Side-chain swaps in a minibinder against a pyridoxamine 5'-phosphate oxidase domain protein

The target is pyridoxamine 5'-phosphate oxidase N-terminal domain-containing protein.

Target sequence: MKRDQSLIERLARERNAWLCTLRGDGSPHVTPVWFVYLDGVFWIGSGERNVKVRNIDGDPRVSLALEDGDAPAVAEGVARVHRGALREDVLAALAAKYDGWAAGVEIAPFGARVLLEVPVKRWLLEGVAQ

Starting binder sequence: MMFLLMQLLDTVKKMVKENGGAYQGHYDELKKIIKKFKKTGDKKQAKADLEPMFDRLIKEAEKQGDKHLEKVMDIAEILVP

Co-folded model of the target and the binder:
């Protein structure tokens, strides 16, 4: 099924998505994230000690929503955490979108850098305005 | 940035009220960072100042088993992503 060009443009342009992860007790945890969308996959930069990484390690089911509820875009997927040598093309895409953000450079609060890979399993809502 | 800094300040203030010996220094440091940011508007410098403060605060909150830890970590990730 072809992807709506409006949604692809929004994913390239829009700065934040809301990421829902599941805590160890199954309760939802929702925080904003920076991301790039490449060939059907959300990529999110994070630190090893981050709450969302801990949640994903325990239960990798996630949902992502863009910010505009009047043109709602909602995706579901199963996240994978990439540790160690991080894909340079993803890091470059994050830097390009976020003003030179060095997503691969460790910052003290969160430990080693990771990339979260969320291949979109399905789009629940695709962001077309009513 | 400023609204999120004020939420952080409120949270750390609660942490001080609940266990002042553990968090008073972090609270004082955060107030200095906020005052400097209000004067300069320099987001890059504010983030650089916050990084070591968050490292120490998160470590202390982990040591204490502090109920505010998750909120502090969520705020830290947004401010110093």
């Amino acid at each position: 099924m072809k992807r709506d060009q409006s949604l692809i443009e929004r994913l390239a342009r829009e700065r934040n998505a809301w990421l829902c992860t599941l805590r160890g007790d199954g309760s939802p945890h929702v925080t904003p994230v920076w991301f790039v969308y490449l060939d059907g996959v959300f990529w999110i930069g994070s630190g090893e000690r981050n709450v969302k990484v801990r949640n994903i390690d325990g239960d990798p089911r996630v949902s992502l929503a863009l910010e505009d509820g009047d043109a709602p875009a909602v995706a579901e997927g199963v996240a994978r955490v990439h540790r160690g040598a991080l894909r340079e093309d993803v890091l470059a895409a994050l830097a390009a979108k976020y003003d030179g953000w060095a997503a691969g450079v460790e910052i003290a609060p969160f430990g080693a850098r990771v990339l979260l890979e969320v291949p979109v399993k399905r789009w629940l809502l695709e962001g077309v305005a009513q | 940035m400023m609204f999120l800094l004020m939420q952080l300040l409120d949270t750390v203030k609660k942490m001080v009220k609940e266990n002042g010996g553990a968090y008073q220094g972090h609270y004082d440091e955060l107030k200095k960072i906020i005052k400097k940011f209000k004067k300069t508007g320099d987001k890059k410098q504010a983030k650089a100042d916050l990084e070591p403060m968050f490292d120490r605060l998160i470590k202390e909150a982990e040591k204490q088993g502090d109920k505010h830890l998750e909120k502090v970590m969520d705020i830290a990730e947004i401010l110093v992503p």

All structures and binding effects here are computed rather than measured, and they may be mistaken.

Threonine in place of binder Ile58, together with valine in place of Glu70, is predicted to be strongly unfavorable for binding. In the starting design, our first reference, Ile58 on helix 3 only grazes target Arg49 and Pro109, while Glu70 on helix 4 forms a salt bridge with target Arg23. The mutant cannot be placed reliably on the target. The lost charge pair is a plausible cause, but this mutant cannot separate the swaps.

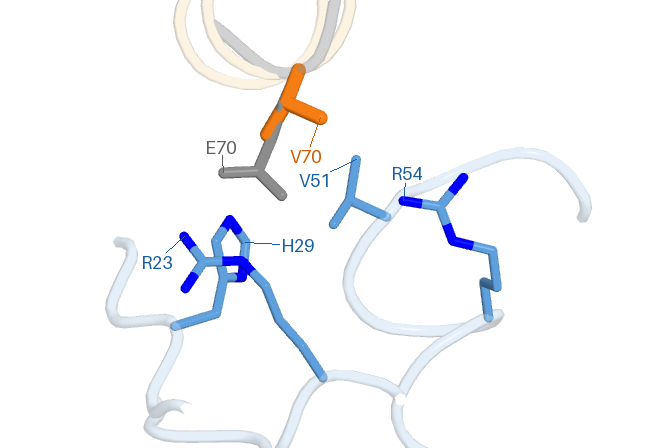
Valine in place of Glu70, overlaid on the reference pose near target Arg23 and Val51, with the old side chain gray, the new one orange and target residues blue. The close-ups each come from a single predicted structure, whose polar contacts are dashed; only those that persist from model to model count as bonds in the text.

With tyrosine in place of Pro81, in its terminal loop, the binder is predicted to bind less tightly. Proline rests against target Trp34 and Trp101. Tyrosine keeps Trp101, reaches target Ile107 and hydrogen-bonds to target Arg113, but leaves Trp34, while binder Glu77 loses its hydrogen bond to target Ser46 and its packing against Asn50. New contacts need not repay those given up.

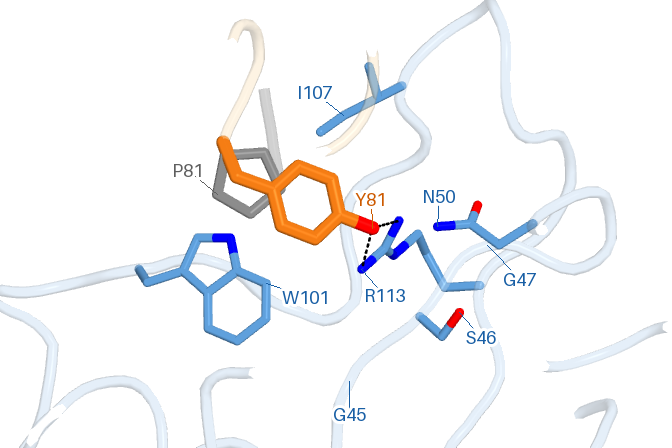
Tyrosine in place of Pro81, with target Trp101, Ile107 and Arg113.

Now take arginine in place of Pro81: the prediction is enhanced binding. Arginine keeps both target tryptophans and adds a hydrogen bond to target Asn16, although binder Glu77 again loses its bond to target Ser46. A long side chain with a charged, hydrogen-bonding tip seems to suit this mix of aromatic and polar neighbors. This mutant becomes the reference.

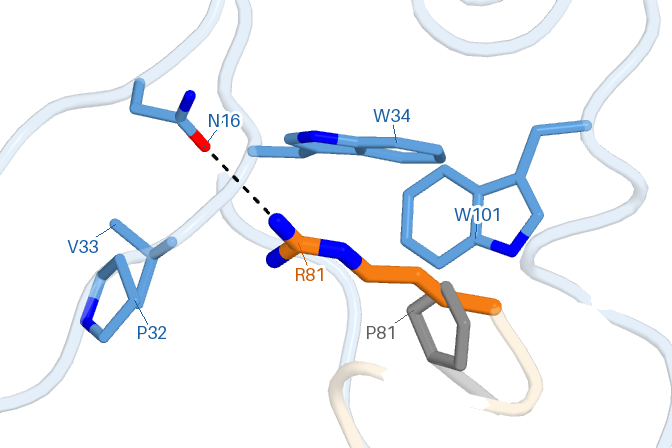
Arginine in place of Pro81, with target Asn16, Trp34 and Trp101.

Against the new reference, the mutant with arginine in place of Glu77 loses heavily on predicted affinity. From helix 4, the glutamate pairs with target Lys52, hydrogen-bonds to Asn50 and lies against Phe110. No dependable bound arrangement emerges with arginine, probably because it brings extra bulk and a positive charge up to that lysine.

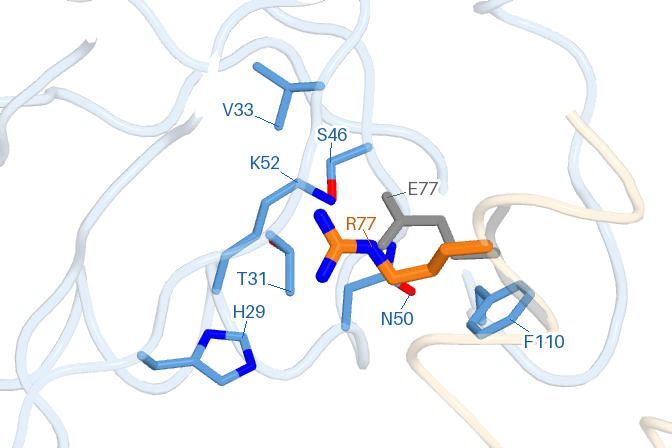
Arginine in place of Glu77, overlaid on the reference pose near target Asn50, Lys52 and Phe110.

With asparagine in place of Ile78 on helix 4, the binder is expected to hold the target more loosely than the reference does. Either side chain touches target Pro32, but a polar amide is presumably a poorer partner for that nonpolar ring. Binder Asp74 also loses contact with target Thr31.

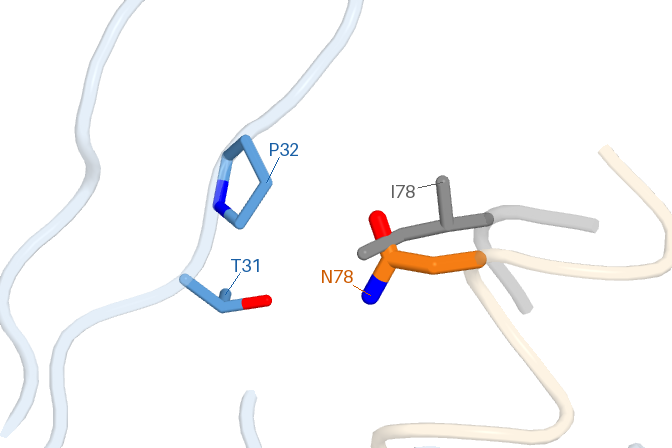
Asparagine in place of Ile78, with target Thr31 and Pro32.

Modelled binding with methionine in place of Phe54 parallels that of the reference. This helix 3 phenylalanine only brushes target Pro109, and methionine makes no lasting contact, so there seems to be little to lose. The swap is not kept.

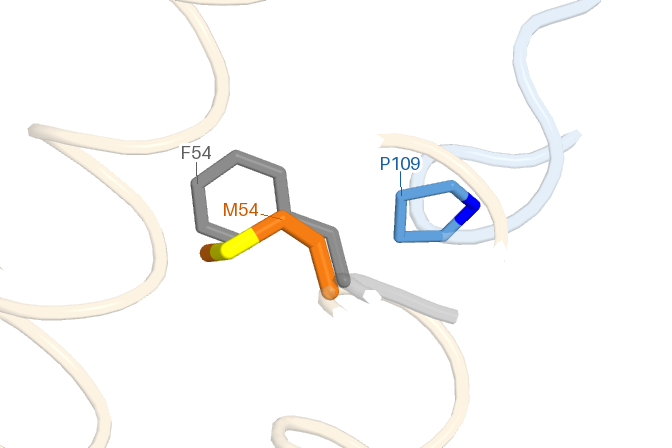
Methionine in place of Phe54, with target Pro109.

Lysine in place of Glu62, on helix 3, is predicted to be neutral for binding. A salt bridge with target Arg49 gives way to like charges side by side, which would ordinarily cost something. The bridge may be worth little, or a new one between binder Glu70 and target Arg54 may compensate. The reference keeps Glu62.

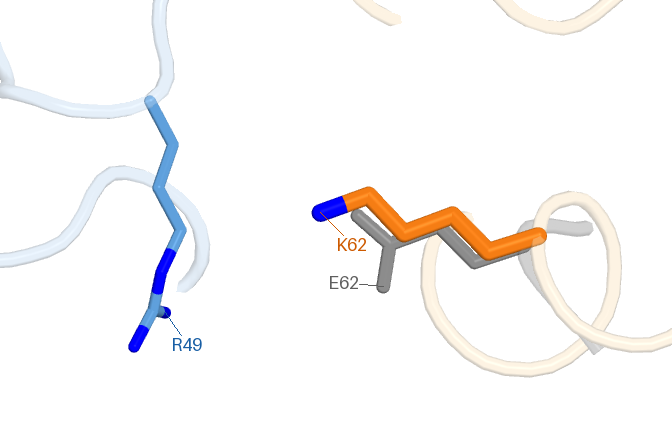
Lysine in place of Glu62, with target Arg49.

With glutamate in place of Met73 on helix 4, the modelled binder appears to bind about as tightly. Methionine lies against target Arg49 and Phe110, whereas glutamate touches target Val51 and pairs with target Arg54. Binder Arg81 gains a hydrogen bond to the backbone of target Pro32, but binder Glu62 loses its salt bridge and Glu77 its bond to target Asn50. Gains and losses may cancel, and the reference stands.

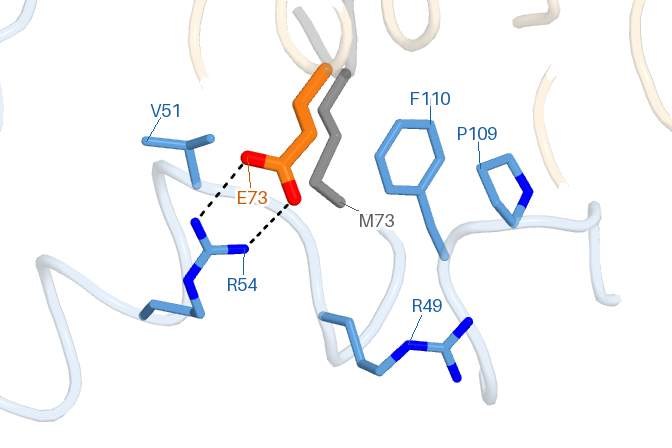
Glutamate in place of Met73, with target Arg49, Val51, Arg54 and Phe110.

Consider arginine in place of Phe54: the prediction is reduced binding. It trades a glancing contact with target Pro109 for a hydrogen bond to the backbone of target Ala108. Despite some new contacts elsewhere, binder Glu51 leaves target Ile107, and binder Arg81 loses target Asn16 and Trp101. The cost may lie in these indirect changes.

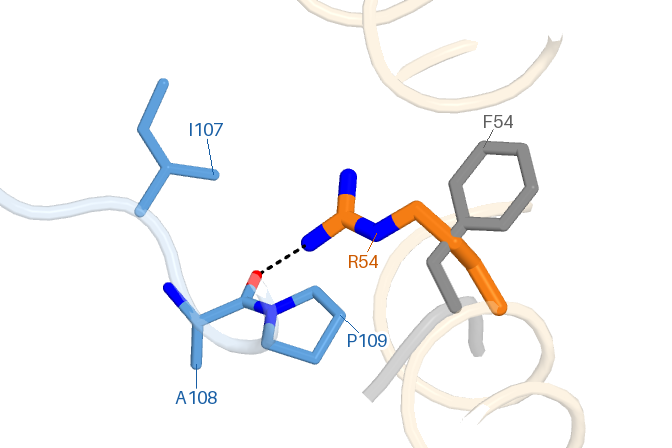
Arginine in place of Phe54, with target Ile107, Ala108 and Pro109.

Against the reference, methionine in place of Arg81 loses on computed affinity. It still meets target Trp34, but gives up Trp101 and the hydrogen bond to Asn16. Length and flexibility alone appear insufficient, which suggests that arginine's polar tip matters.

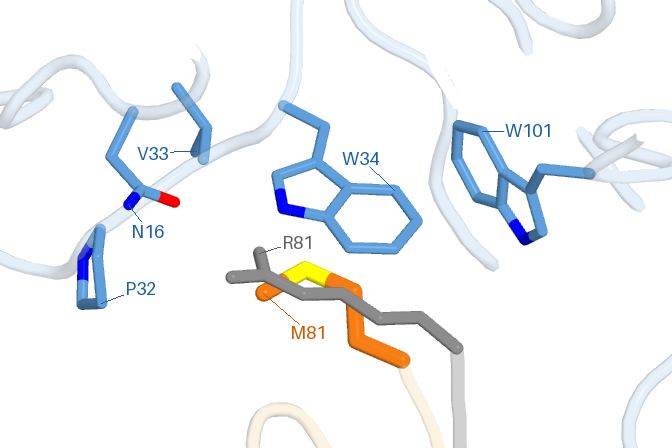
Methionine in place of Arg81, with target Asn16, Trp34 and Trp101.

With aspartate in place of Glu77, the binder is predicted to hold the target more tightly than the reference does. The shorter acid keeps the salt bridge to target Lys52, the hydrogen bond to Asn50 and the contact with Phe110, while binder Arg81 slips off target Trp101. These contacts do not explain the gain, though a less flexible side chain may cost less to fix in position. The reference now carries Asp77 and Arg81.

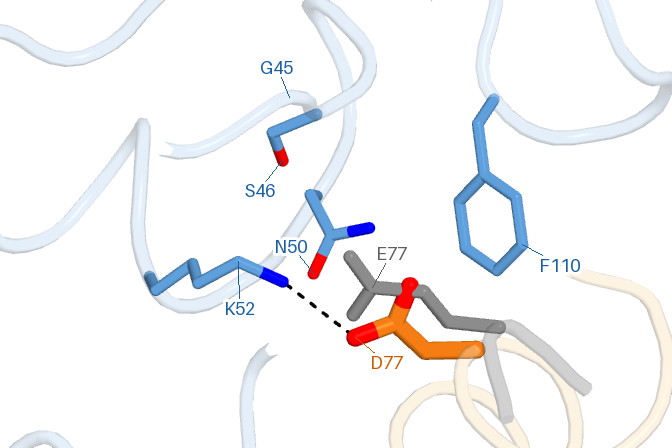
Aspartate in place of Glu77, with target Asn50, Lys52 and Phe110.

The mutant with aspartate in place of Phe54 and phenylalanine in place of Val80 matches the reference in predicted binding. Phe54 sits against target Pro109 in this reference, and aspartate hardly reaches it. At position 80 on helix 4, phenylalanine meets target Ile107 as valine does. Binder Glu51 gains target Ala108 and binder Arg81 regains target Trp101, but binder Asp77 leaves target Phe110. Neither swap is carried forward.

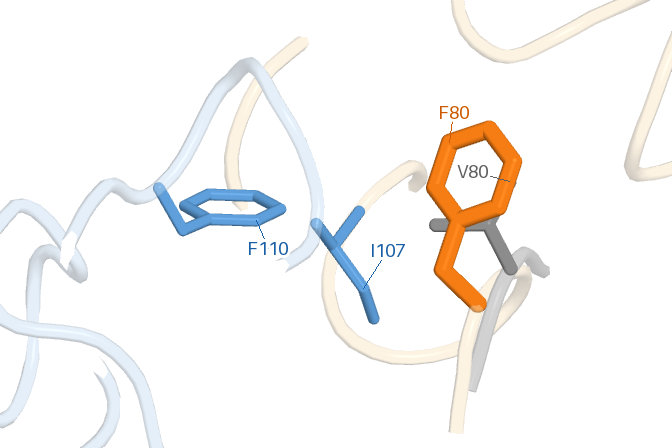
Phenylalanine in place of Val80, with target Ile107 and Phe110.

Isoleucine in place of Glu70 is computed to be strongly unfavorable for binding. It preserves the packing against target Val51 but cannot form the salt bridge with target Arg23. Because this swap comes alone, it is better evidence than the earlier valine mutant that the charge pair matters.

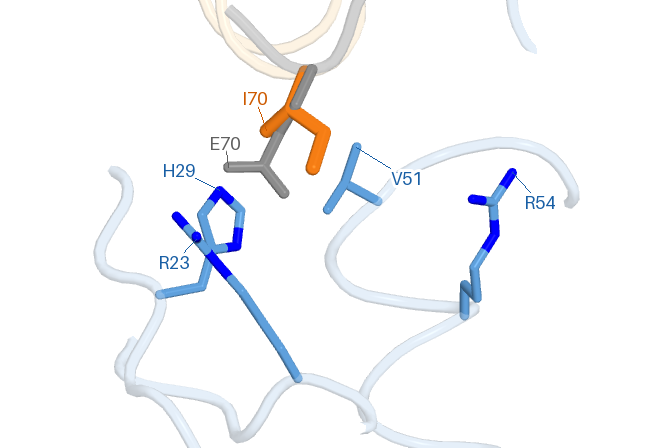
Isoleucine in place of Glu70, with target Arg23 and Val51.

With leucine in place of Phe54, the binder is predicted to bind about as tightly. The smaller side chain only skims target Pro109, so the fuller contact made by the aromatic ring seems dispensable. The reference is unchanged.

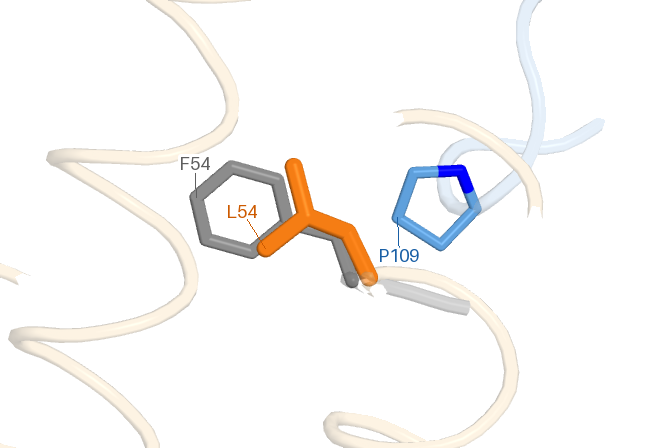
Leucine in place of Phe54, with target Pro109.

Take arginine in place of Glu70 together with threonine in place of Ala76: the prediction is greatly reduced binding. Arginine lies against target Arg23, His29 and Val51, but puts a like charge where the salt bridge to Arg23 was. Threonine, also on helix 4, touches target Phe110 as alanine does. Losing the acid would fit the other mutants at position 70, although threonine may share the blame.

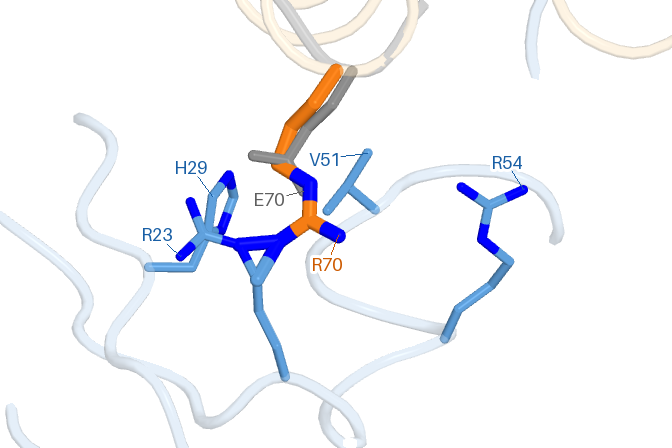
Arginine in place of Glu70, with target Arg23, His29 and Val51.

Against the reference, the mutant with leucine in place of both Phe54 and Val80 wins on predicted affinity. Leu80 keeps valine's contact with target Ile107 and extends to target Pro109, which Leu54 only grazes. Binder Glu51 gains packing and a backbone hydrogen bond at target Ala108, and binder Arg81 recovers target Trp101. Since Leu54 alone is neutral, the gain probably comes from Leu80, whose shape may fit this nonpolar patch better. Both swaps enter the reference.

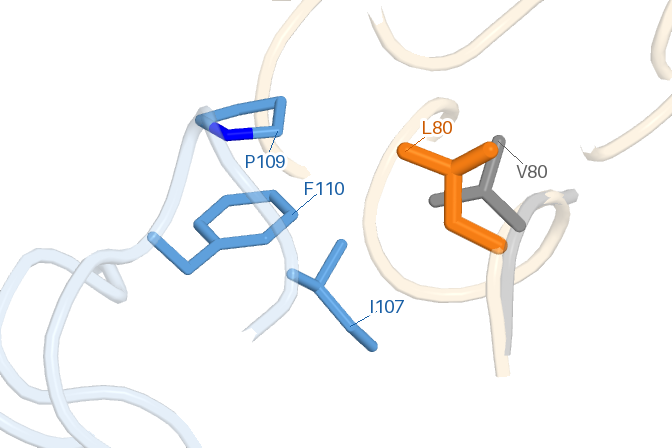
Leucine in place of Val80, with target Ile107, Pro109 and Phe110.

With lysine in place of Gly21, the binder is expected to hold on about as tightly as the reference does. Neither residue at this helix 2 position makes a persistent contact with the target, and the swap is not kept.

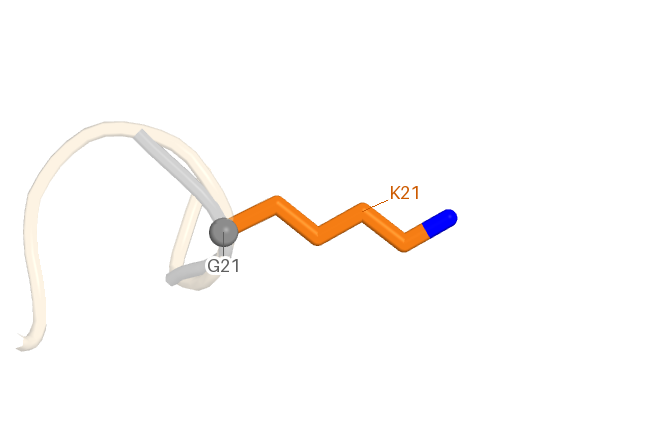
Lysine in place of Gly21, with no target residue near enough to draw.

The mutant with aspartate in place of Met73 and arginine in place of Asp77 falls far short of the reference in predicted binding. In the reference, Met73 rests on target Val51 and Phe110, and Asp77 engages target Asn50 and Lys52. The mutant has no trustworthy position on the target. Repulsion from Lys52 would fit the earlier arginine at position 77, but the share due to Asp73 is unknown.

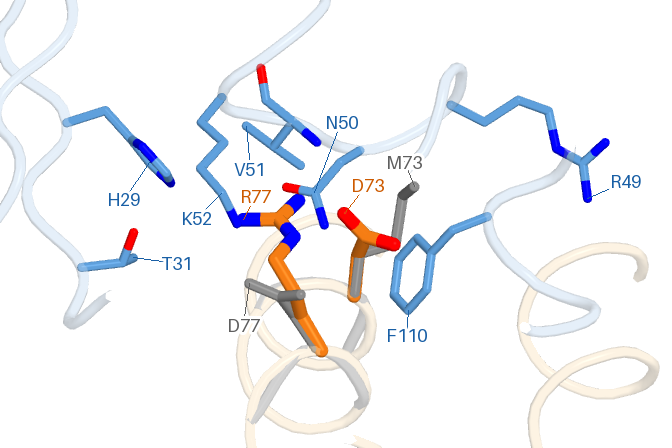
Aspartate in place of Met73 and arginine in place of Asp77, overlaid on the reference pose near target Asn50, Val51, Lys52 and Phe110.

Glutamine in place of Met73 is predicted to be neutral for binding. It keeps the contact with target Val51 and lets go of Phe110. As with glutamate, a polar side chain of similar length seems to be tolerated here. The reference retains methionine.

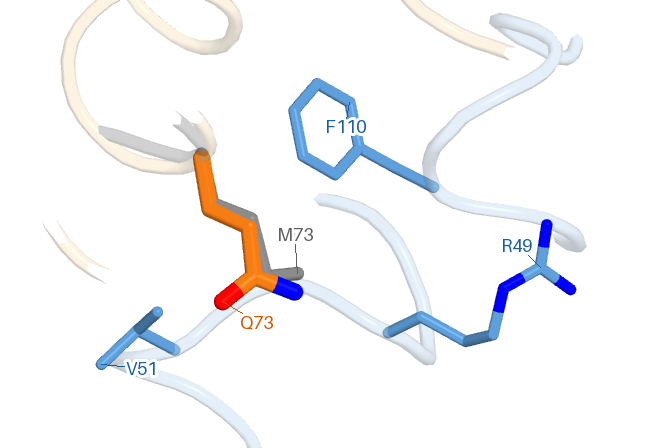
Glutamine in place of Met73, with target Arg49, Val51 and Phe110.

The best design of the series carries Leu54, Asp77, Leu80 and Arg81. Its interface is modelled with confidence, and its predicted binding is far better than that of the starting design.

Final binder sequence: MMFLLMQLLDTVKKMVKENGGAYQGHYDELKKIIKKFKKTGDKKQAKADLEPMLDRLIKEAEKQGDKHLEKVMDIADILLR

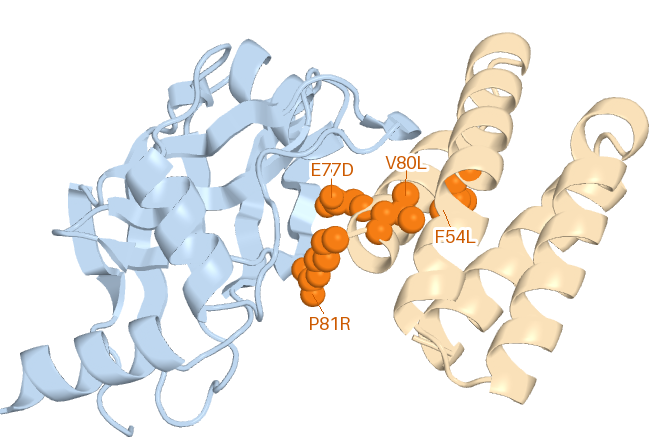
The whole final complex, with the target pale blue, the binder pale orange and the side chains that differ from the start as orange spheres.

The predictions favor an interface carried mainly by the binder's helix 4 and the residue just beyond it. They call for acids facing the target's positive charges: glutamate at binder position 70 for target Arg23, and aspartate in preference to glutamate at 77 for target Lys52 and Asn50. They prefer nonpolar side chains nearby, with isoleucine at 78 against target Pro32 and leucine at 80 across target Ile107 and Pro109. At 81 they favor arginine, which reaches target Asn16 while lying against Trp34 and Trp101. Binder Asp74 hydrogen-bonds to target His29, but no mutant tests its worth.

Binder positions 54, 62 and 73 are more forgiving. The predictions argue against arginine at 54, asparagine at 78 and tyrosine or methionine at 81, and most strongly against removing the acid at 70 or placing arginine at 77.